The target was a PsbP C-terminal domain-containing protein from Paenibacillus.

Target sequence: MLKKLLPILLIMVMITGCNESRDTTKYEDANFGITFNYPDHWVVTEKYGAPLWLIVSTTDYKPAEGLKGPGVMLFGFKPKDMELVNKWLGDAQTNYNNGAELTKSKASLGELESIKYETEVFEEEGSKGKAIYYVIEEPEMSFMVQFPYSVDEVHKEDMKRIEDILQSIKFTKD

Starting minibinder sequence: MEEEVLRIARSSDNADEVARRLFRFSRSSGFDLDSIAETLKNSGFDDAEVALIYGIALRIYFFASRQ

The predicted pose of the binder on its target:
């Protein structure tokens, strides 16, 4: 009896899951002129106290518990100012790269040109991690994407969703 | 809680040192990082200082939660 109900339940779940698993939600910020797409079941958390500060993640962000799954942070700067970006990169170099220069390369985020900075593998709070930073300069503002992740716990599907988010970033200003 | 946040934040010019101490304070006291950031803003820290300190502490929290 239970075995017959289980297949029916799985079919109902699969039908629901097949109901356009490609569903995404658009995020917009008119003040900074930025948009991106993210999966419907992911969460965007907005933070005040910074120019623009977004956390886009697989699970609810809870300040006292941290971030359990993979996620990215987006920071927008208005007016345009490289000083904060340099402080962020300097912090990463000193504290996560043992003072060595970060690996630097060009990376396209959709139609946007960026400079990608990567750390070596580091240890923090008993975890092995890596951090990737994308710096995007536009005439009226700068953006920084920060992607810290655990090298032991990352899933390929979640990394693909992160890449899709990053490739969907657009500025609504020229 | 706010007075301890301010004492820590004013104890050093090194944002990483401040962020690590605020992370530890947050863990031990339950005073979350959002409340810490608001305390700093309300006490006259500019947006850049708050963003740097909070962001470093958040990264430390991210890795600490892996355990």
């Amino acid at each position: 009896m239970l075995k017959k109900l289980l297949p029916i339940l799985l079919i109902m779940v699969m039908i629901t899951g097949c109901n356009e698993s490609r569903d995404t939600t658009k995020y917009e910020d008119a003040n900074f002129g930025i948009t991106f797409n993210y999966p419907d079941h992911w969460v965007v958390t907005e933070k005040y106290g910074a120019p623009l500060w977004l956390i886009v993640s697989t699970t609810d962000y809870k300040p006292a518990e941290g971030l359990k799954g993979p996620g990215v942070m987006l920071f927008g700067f208005k007016p345009k100012d490289m000083e904060l970006v340099n402080k962020w990169l300097g912090d990463a170099q000193t504290n996560y790269n043992n003072g060595a220069e970060l690996t630097k390369s060009k990376a396209s985020l959709g139609e946007l040109e960026s400079i990608k900075y990567e750390t070596e593998v580091f240890e923090e709070e008993g975890s092995k991690g890596k951090a990737i930073y994308y710096v995007i300069e536009e005439p009226e503002m700068s953006f920084m994407v920060q992607f810290p992740y655990s090298v032991d716990e990352v899933h390929k599907e979640d990394m693909k969703r992160i890449e899709d988010i990053l490739q969907s970033i657009k500025f609504t200003k020229d | 809680m706010e007075e301890e946040v301010l004492r820590i934040a004013r104890s050093s010019d090194n944002a990483d040192e401040v962020a690590r101490r605020l992370f530890r304070f947050s863990r031990s006291s339950g005073f979350d990082l959002d409340s810490i950031a608001e305390t700093l803003k309300n006490s006259g820290f500019d947006d850049a200082e708050v963003a740097l300190i909070y962001g470093i502490a958040l990264r430390i929290y991210f890795f600490a939660s892996r355990q």

All structures and binding effects described here were computed, and only experiments could confirm them.

The first variant changed the binder's L to I at position 33 and F to W at position 62. L33 had grazed target Y61 and P63, while F62 had rested on target L67, P148 and Y149. The pair was predicted to be neutral, and the starting design was retained. I33 remained peripheral, and the larger W62 ring gained target P70 and G71 but lost Y149, apparently an even trade.

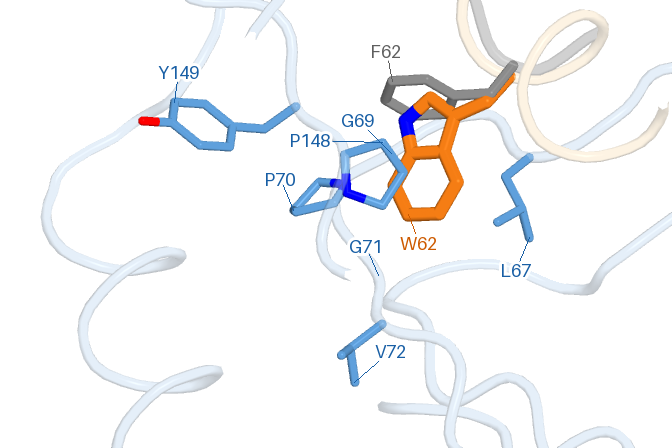
F to W at position 62 near target L67, P70 and P148, with the old side chain gray, the new one orange and target residues blue. Each close-up shows one of several predicted models, with close polar atoms joined by dashes; some don't hold up in repeat predictions, and the text doesn't count them.

The second variant combined Y to V at position 54 with F to D at position 63, both in the binder's fourth helix. Y54 had touched target K47 and W53 and hydrogen-bonded to target Y61; F63 had nestled among target F122, E124, P148 and Y149. Affinity was expected to be greatly reduced. No reliable pose emerged, but a carboxylate would plausibly be costly among nonpolar groups and beside a glutamate.

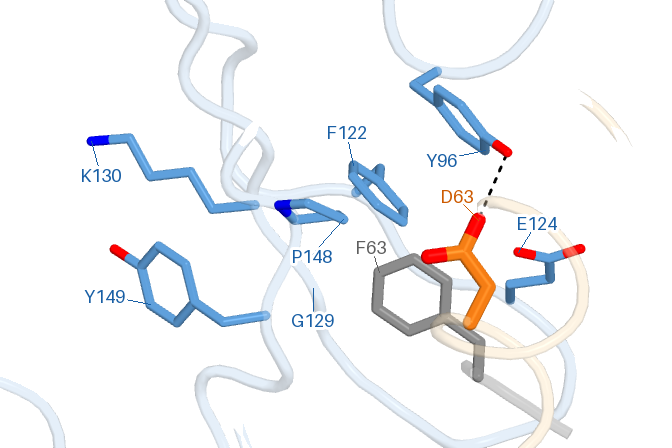
F to D at position 63, with target F122, E124, P148 and Y149.

Next came F to R at position 23 and Y to K at position 61. Binder F23 had leaned on target E125, and binder Y61 on the target loop from A64 to G66. This variant was predicted to bind more weakly and could not be placed with confidence. Despite the nearby glutamates, flexible cations may have been poor substitutes for one or both flat rings.

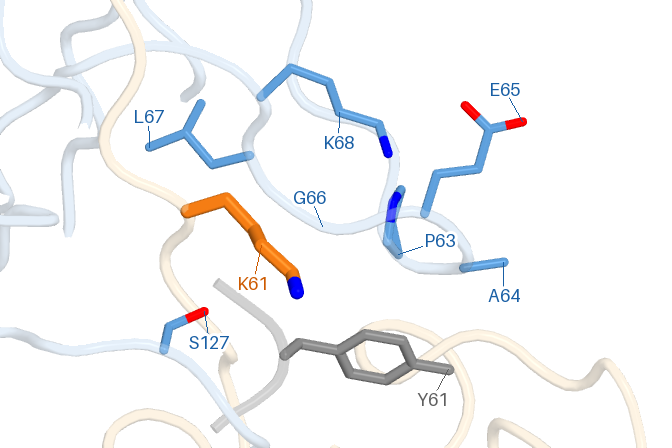
Y to K at position 61 beside target A64, E65 and G66, with the variant overlaid on the earlier design's pose.

F to K at position 63 replaced only the ring lying between target F122, P148 and Y149. The mutation was predicted to be highly deleterious, and the binding geometry was uncertain. Since variants with either charge here had fared badly, the pocket probably called for a hydrophobic side chain.

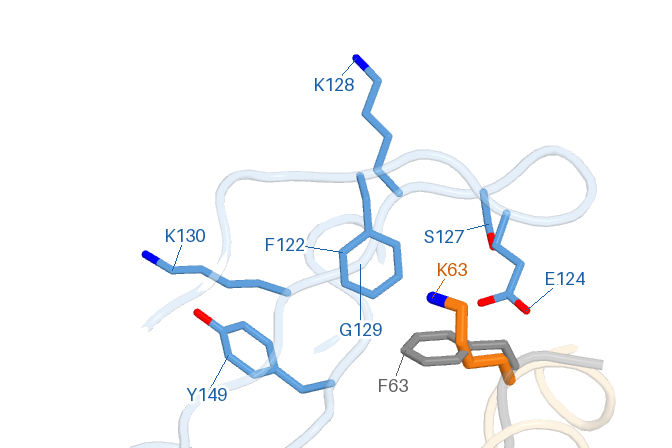
F to K at position 63, with target F122, E124 and Y149.

D to F at position 34 was then paired with I to T at position 60. D34, in the binder's third helix, had formed a salt bridge with target K47, and I60 had lain against target E124 and E125. The result was far inferior by the score, with no dependable model of the complex. Losing the ion pair or shrinking the side chain at position 60 could each have contributed.

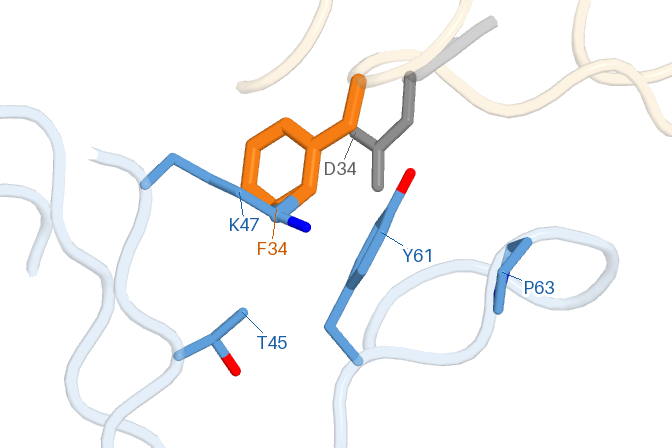
D to F at position 34, with target K47, Y61 and P63.

Another variant altered the fourth helix by A to G at position 48, V to P at position 50, R to P at position 59 and Y to L at position 61. A48 and V50 had only brushed the target, R59 had paired with target D91 and touched Y96 and P148, and binder Y61 had covered target A64 to G66. Much weaker binding was predicted, and no clear pose was found. Proline lacks the amide hydrogen needed for helical hydrogen bonding, so distortion of the main binding helix was a likely cause.

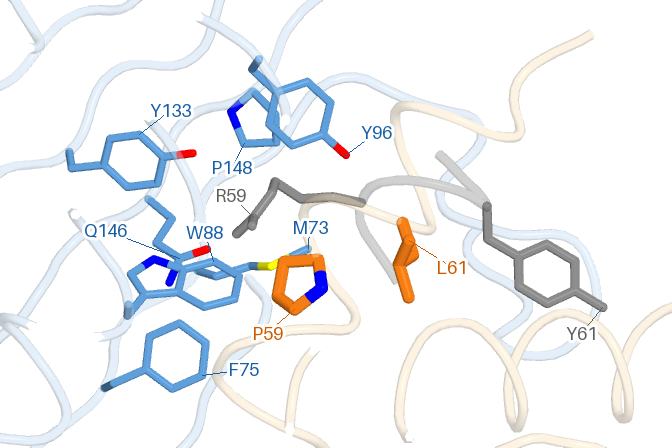
R to P at position 59 and Y to L at position 61, with target Y96, Q146 and P148.

Y to V at position 54 returned alongside Y to F at position 61. The first tyrosine had contacted target K47, W53 and Y61, and the second target A64 to G66. Together the mutations were expected to enhance affinity, and this became the best design so far. V54 kept only target W53, while F61 preserved the loop contacts without a hydroxyl. These contacts did not explain the gain, but the tolerance of valine pointed to position 63 as the second variant's main problem.

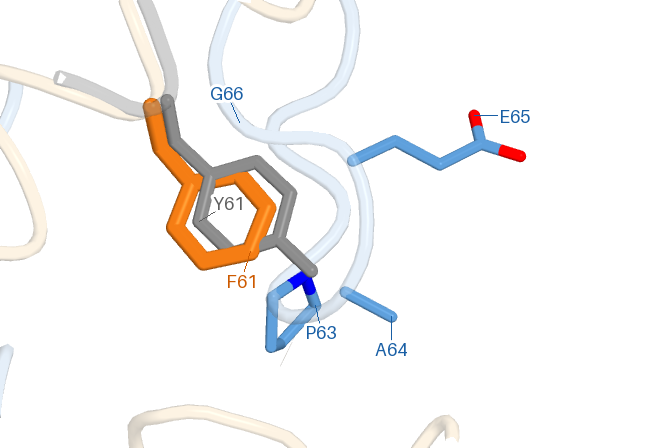
Y to F at position 61, beside target P63 to G66.

On that background, A to T at position 51 accompanied R to E at position 66. A51 had touched target W53, and R66 had made a salt bridge with target E153. The combination was predicted to be harmful. T51 additionally reached target F75, L84 and W88, but E66 held no lasting contact. The broken ion pair, or a hydroxyl among nonpolar groups, may have outweighed the extra packing.

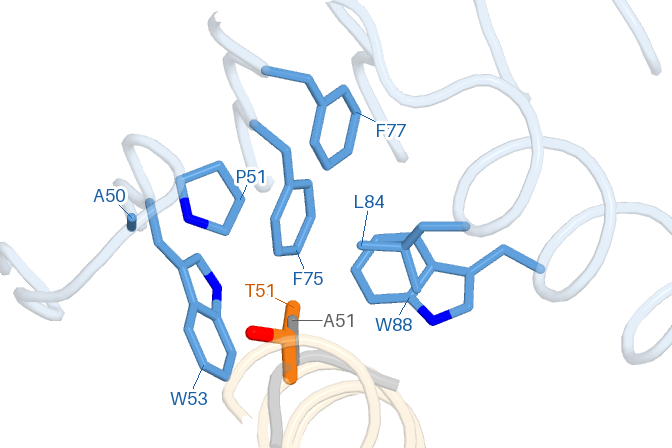
A to T at position 51, with target W53, F75, L84 and W88.

In the binder's second helix, R to P at position 20 was combined with F to R at position 23. R20 had paired with target E124, and F23 had rested on E125. This variant was expected to reduce affinity sharply and gave no trustworthy pose. Proline removed the salt-bridging side chain and probably disturbed the helix, although its effect could not be separated from that of R23.

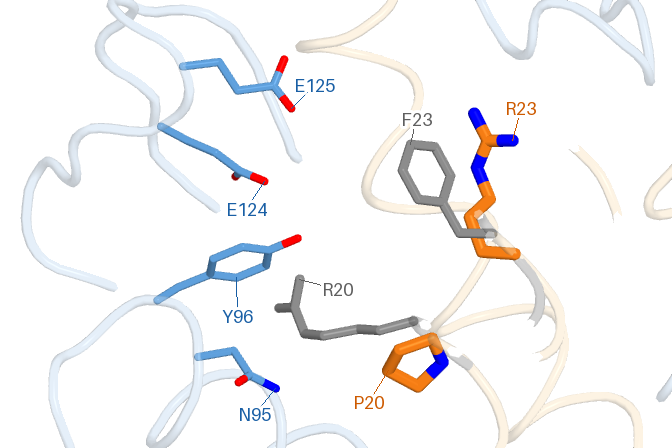
R to P at position 20 and F to R at position 23, with target E124 and E125.

The following variant carried L to I at position 33 and L to I at position 52. Binder L33 had scarcely reached target Y61 and P63, while binder L52 had met target L84, K87 and W88. It was predicted to bind more tightly, and both mutations were kept. I33 settled against target P63 with a hydrogen bond between backbones, and I52 exchanged target K87 for F77. Elsewhere, the backbone of binder G55 bonded to target Q146. Because the isomers are similarly hydrophobic, shape probably made the difference.

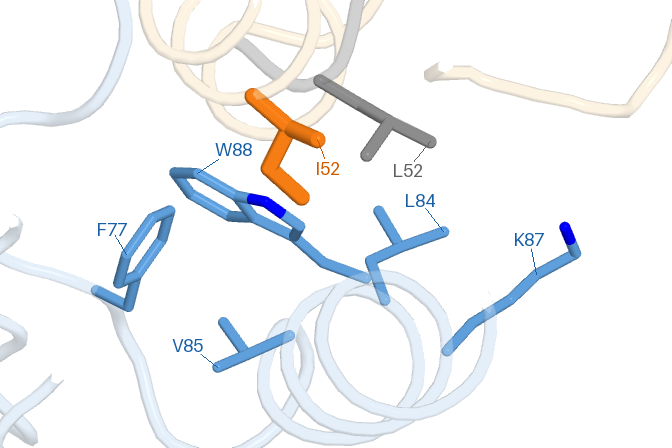
L to I at position 52, with target F77, L84 and W88.

R to Y at position 59 replaced an arginine that by then formed a salt bridge with target E124, hydrogen-bonded to Y96 and touched P148. It was predicted to be strongly deleterious. The tyrosine met target M73 and P148 and bonded to Q146, but the E124 pairing vanished, as did the links from binder D46 to target K80 and binder G55 to target Q146. The site seemed to favor arginine's reach and positive charge.

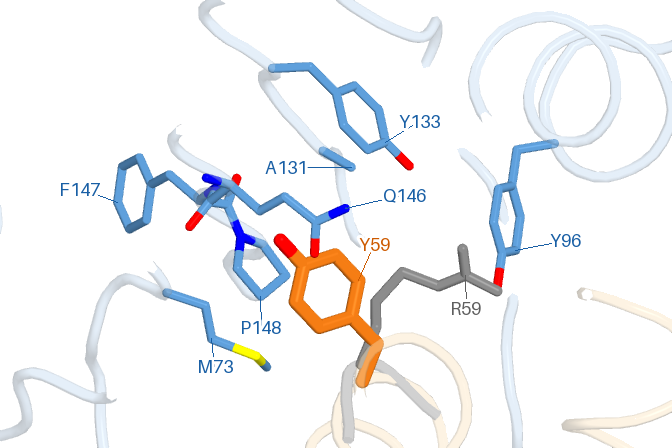
R to Y at position 59, with target M73, Y96, Q146 and P148.

D to N at position 16 altered a second-helix residue that had hydrogen-bonded to target N95 and Y96. The variant was superior by the score and became the best design so far. N16 lay against target D91, N95 and Y96, while binder E17 and R59 gained hydrogen bonds to target N95 and Y133, respectively. The aspartate had been close to target D91 in the starting model, so a neutral amide of similar size plausibly relieved repulsion.

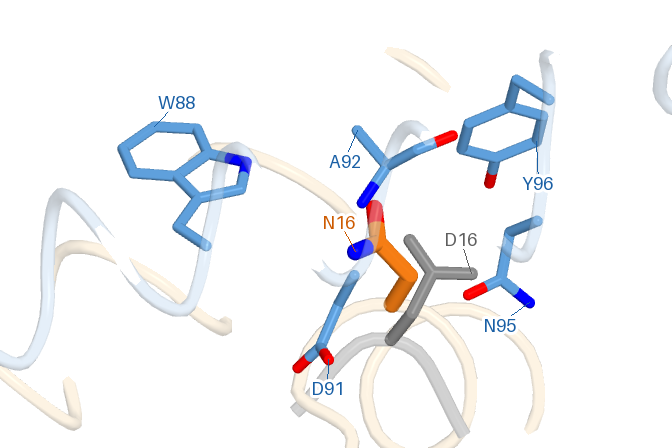
D to N at position 16, with target D91, N95 and Y96.

N to K at position 16 was then tried with I to K at position 60. N16 had contacted target D91, N95 and Y96, and I60 had touched target E124. The pair was predicted to bind far more weakly. K60 formed salt bridges with target E124 and E125, but K16 retained only N95, and nearby binder D13 and N14 lost contacts. The new ion pairs perhaps failed to repay those losses and the cost of stripping water from charged groups.

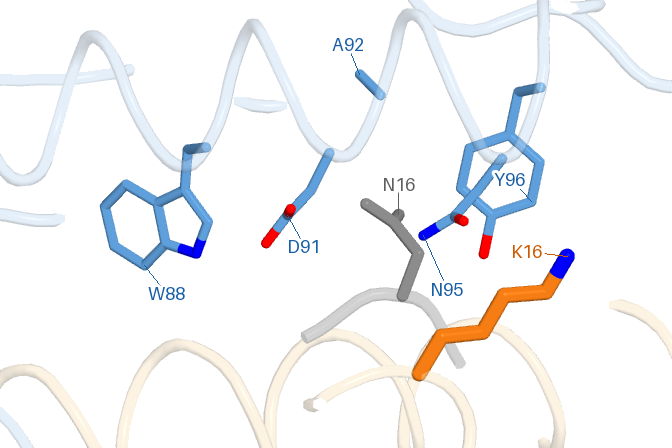
N to K at position 16, with target D91, N95 and Y96.

A broader variant introduced E to M at position 17, F to L at position 61, F to T at position 63 and A to F at position 64. On the target, E17 had bonded to N95, F61 had covered E65 and G66, F63 had occupied the F122 pocket, and A64 had touched E125. The set was predicted to be very harmful, leaving the pose unresolved. Loss of the F63 ring fitted the earlier pattern, though the other mutations could have shared the blame.

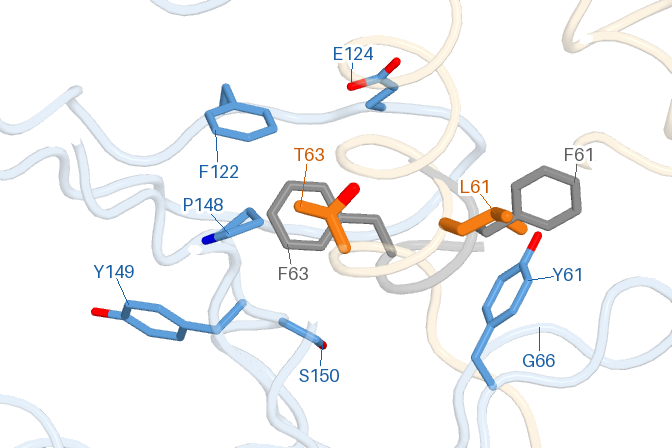
F to T at position 63 and F to L at position 61, with target G66, F122, P148 and Y149.

A to L at position 51 enlarged a side chain that now touched target F75. On its own, it was expected to reduce affinity. Leucine found no additional partner, and binder N14 and E17 lost their hydrogen bonds to target N95. In this background, the extra bulk may have nudged the binder without improving local packing.

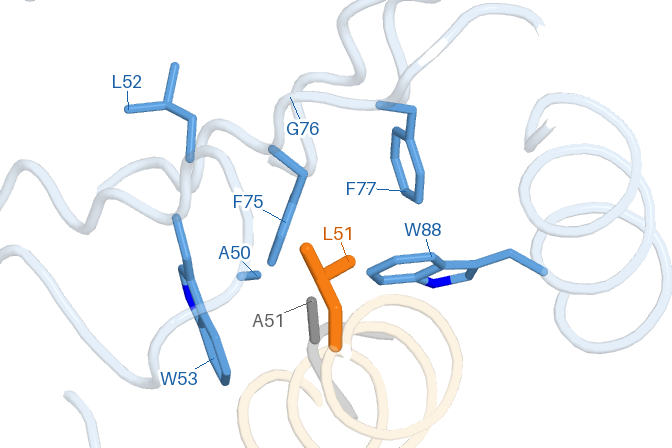
A to L at position 51, with target W53, F75 and F77.

N to H at position 16 came with D to H at position 47. N16 had sat against target D91, N95 and Y96, whereas D47 had only skimmed target A50. This variant was inferior by the score. H16 lost target D91 and H47 stayed marginal, suggesting that the ring suited position 16 less well than the compact amide, although neither mutation was tested alone.

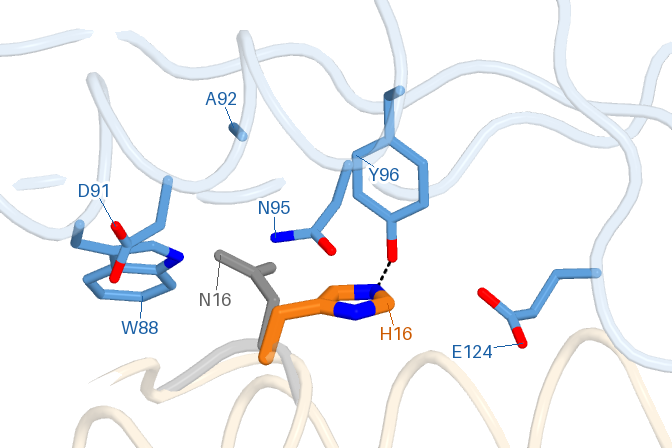
N to H at position 16, with target D91, N95 and Y96.

A further variant joined K to R at position 41, A to L at position 51, G to A at position 55 and F to W at position 62. On the target, K41 had touched Y48, A51 had met F75, the G55 backbone had bonded to Q146, and F62 had contacted G69, P70, P148 and S150. The combination was predicted to be beneficial and was adopted. R41 moved to target A50, L51 reached target P51, W53 and F77, and A55 covered target F75 while keeping its backbone bond. W62 lay among target L67 and P148 to S150 and hydrogen-bonded to the G69 backbone, which a phenyl ring cannot do. Neither L51 nor W62 had brought a gain in earlier variants, so the mutations may have cooperated, but none could be credited individually.

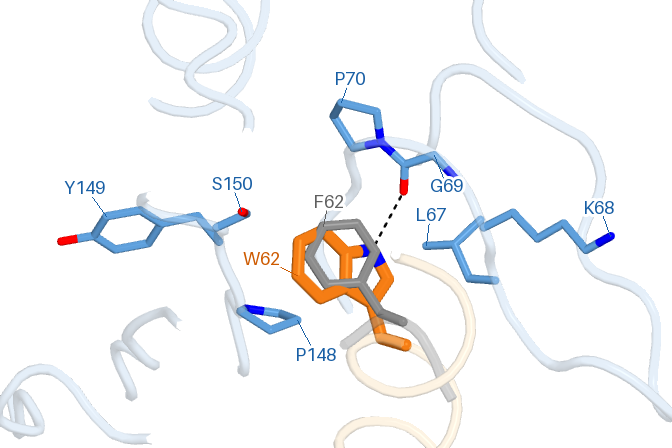
F to W at position 62, with target L67, G69, P148 and Y149.

That variant was the best overall and was predicted to bind far more tightly than the starting design. It carried the new residues N16, I33, R41, L51, I52, V54, A55, F61 and W62.

Final sequence: MEEEVLRIARSSDNANEVARRLFRFSRSSGFDIDSIAETLRNSGFDDAEVLIIVAIALRIFWFASRQ

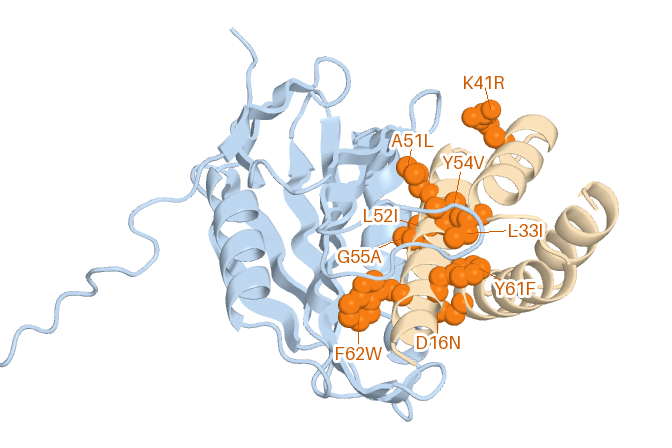
The final complex, with the target pale blue, the binder pale orange and side chains that differ from the start as orange spheres.

The predictions favored a binder whose fourth helix laid aliphatic side chains at positions 51, 52, 54, 55 and 58 across target W53, F75, F77 and W88. Leucine at position 51 was favored only alongside other mutations. Further along the helix, the best designs kept aromatic rings at positions 61 to 63, with the clearest case for F63 against target F122 and P148.

Around this core, the favored design paired binder R20 and especially R59 with target E124, binder D34 with target K47, and binder R66 with target E153. It also placed binder I33 against target P63 and a small neutral amide at position 16 near target Y96. The predictions argued against prolines in the contacting helices, charged or polar replacements for F63, the loss of established salt bridges, and adding positive charge merely because acidic target residues lay nearby.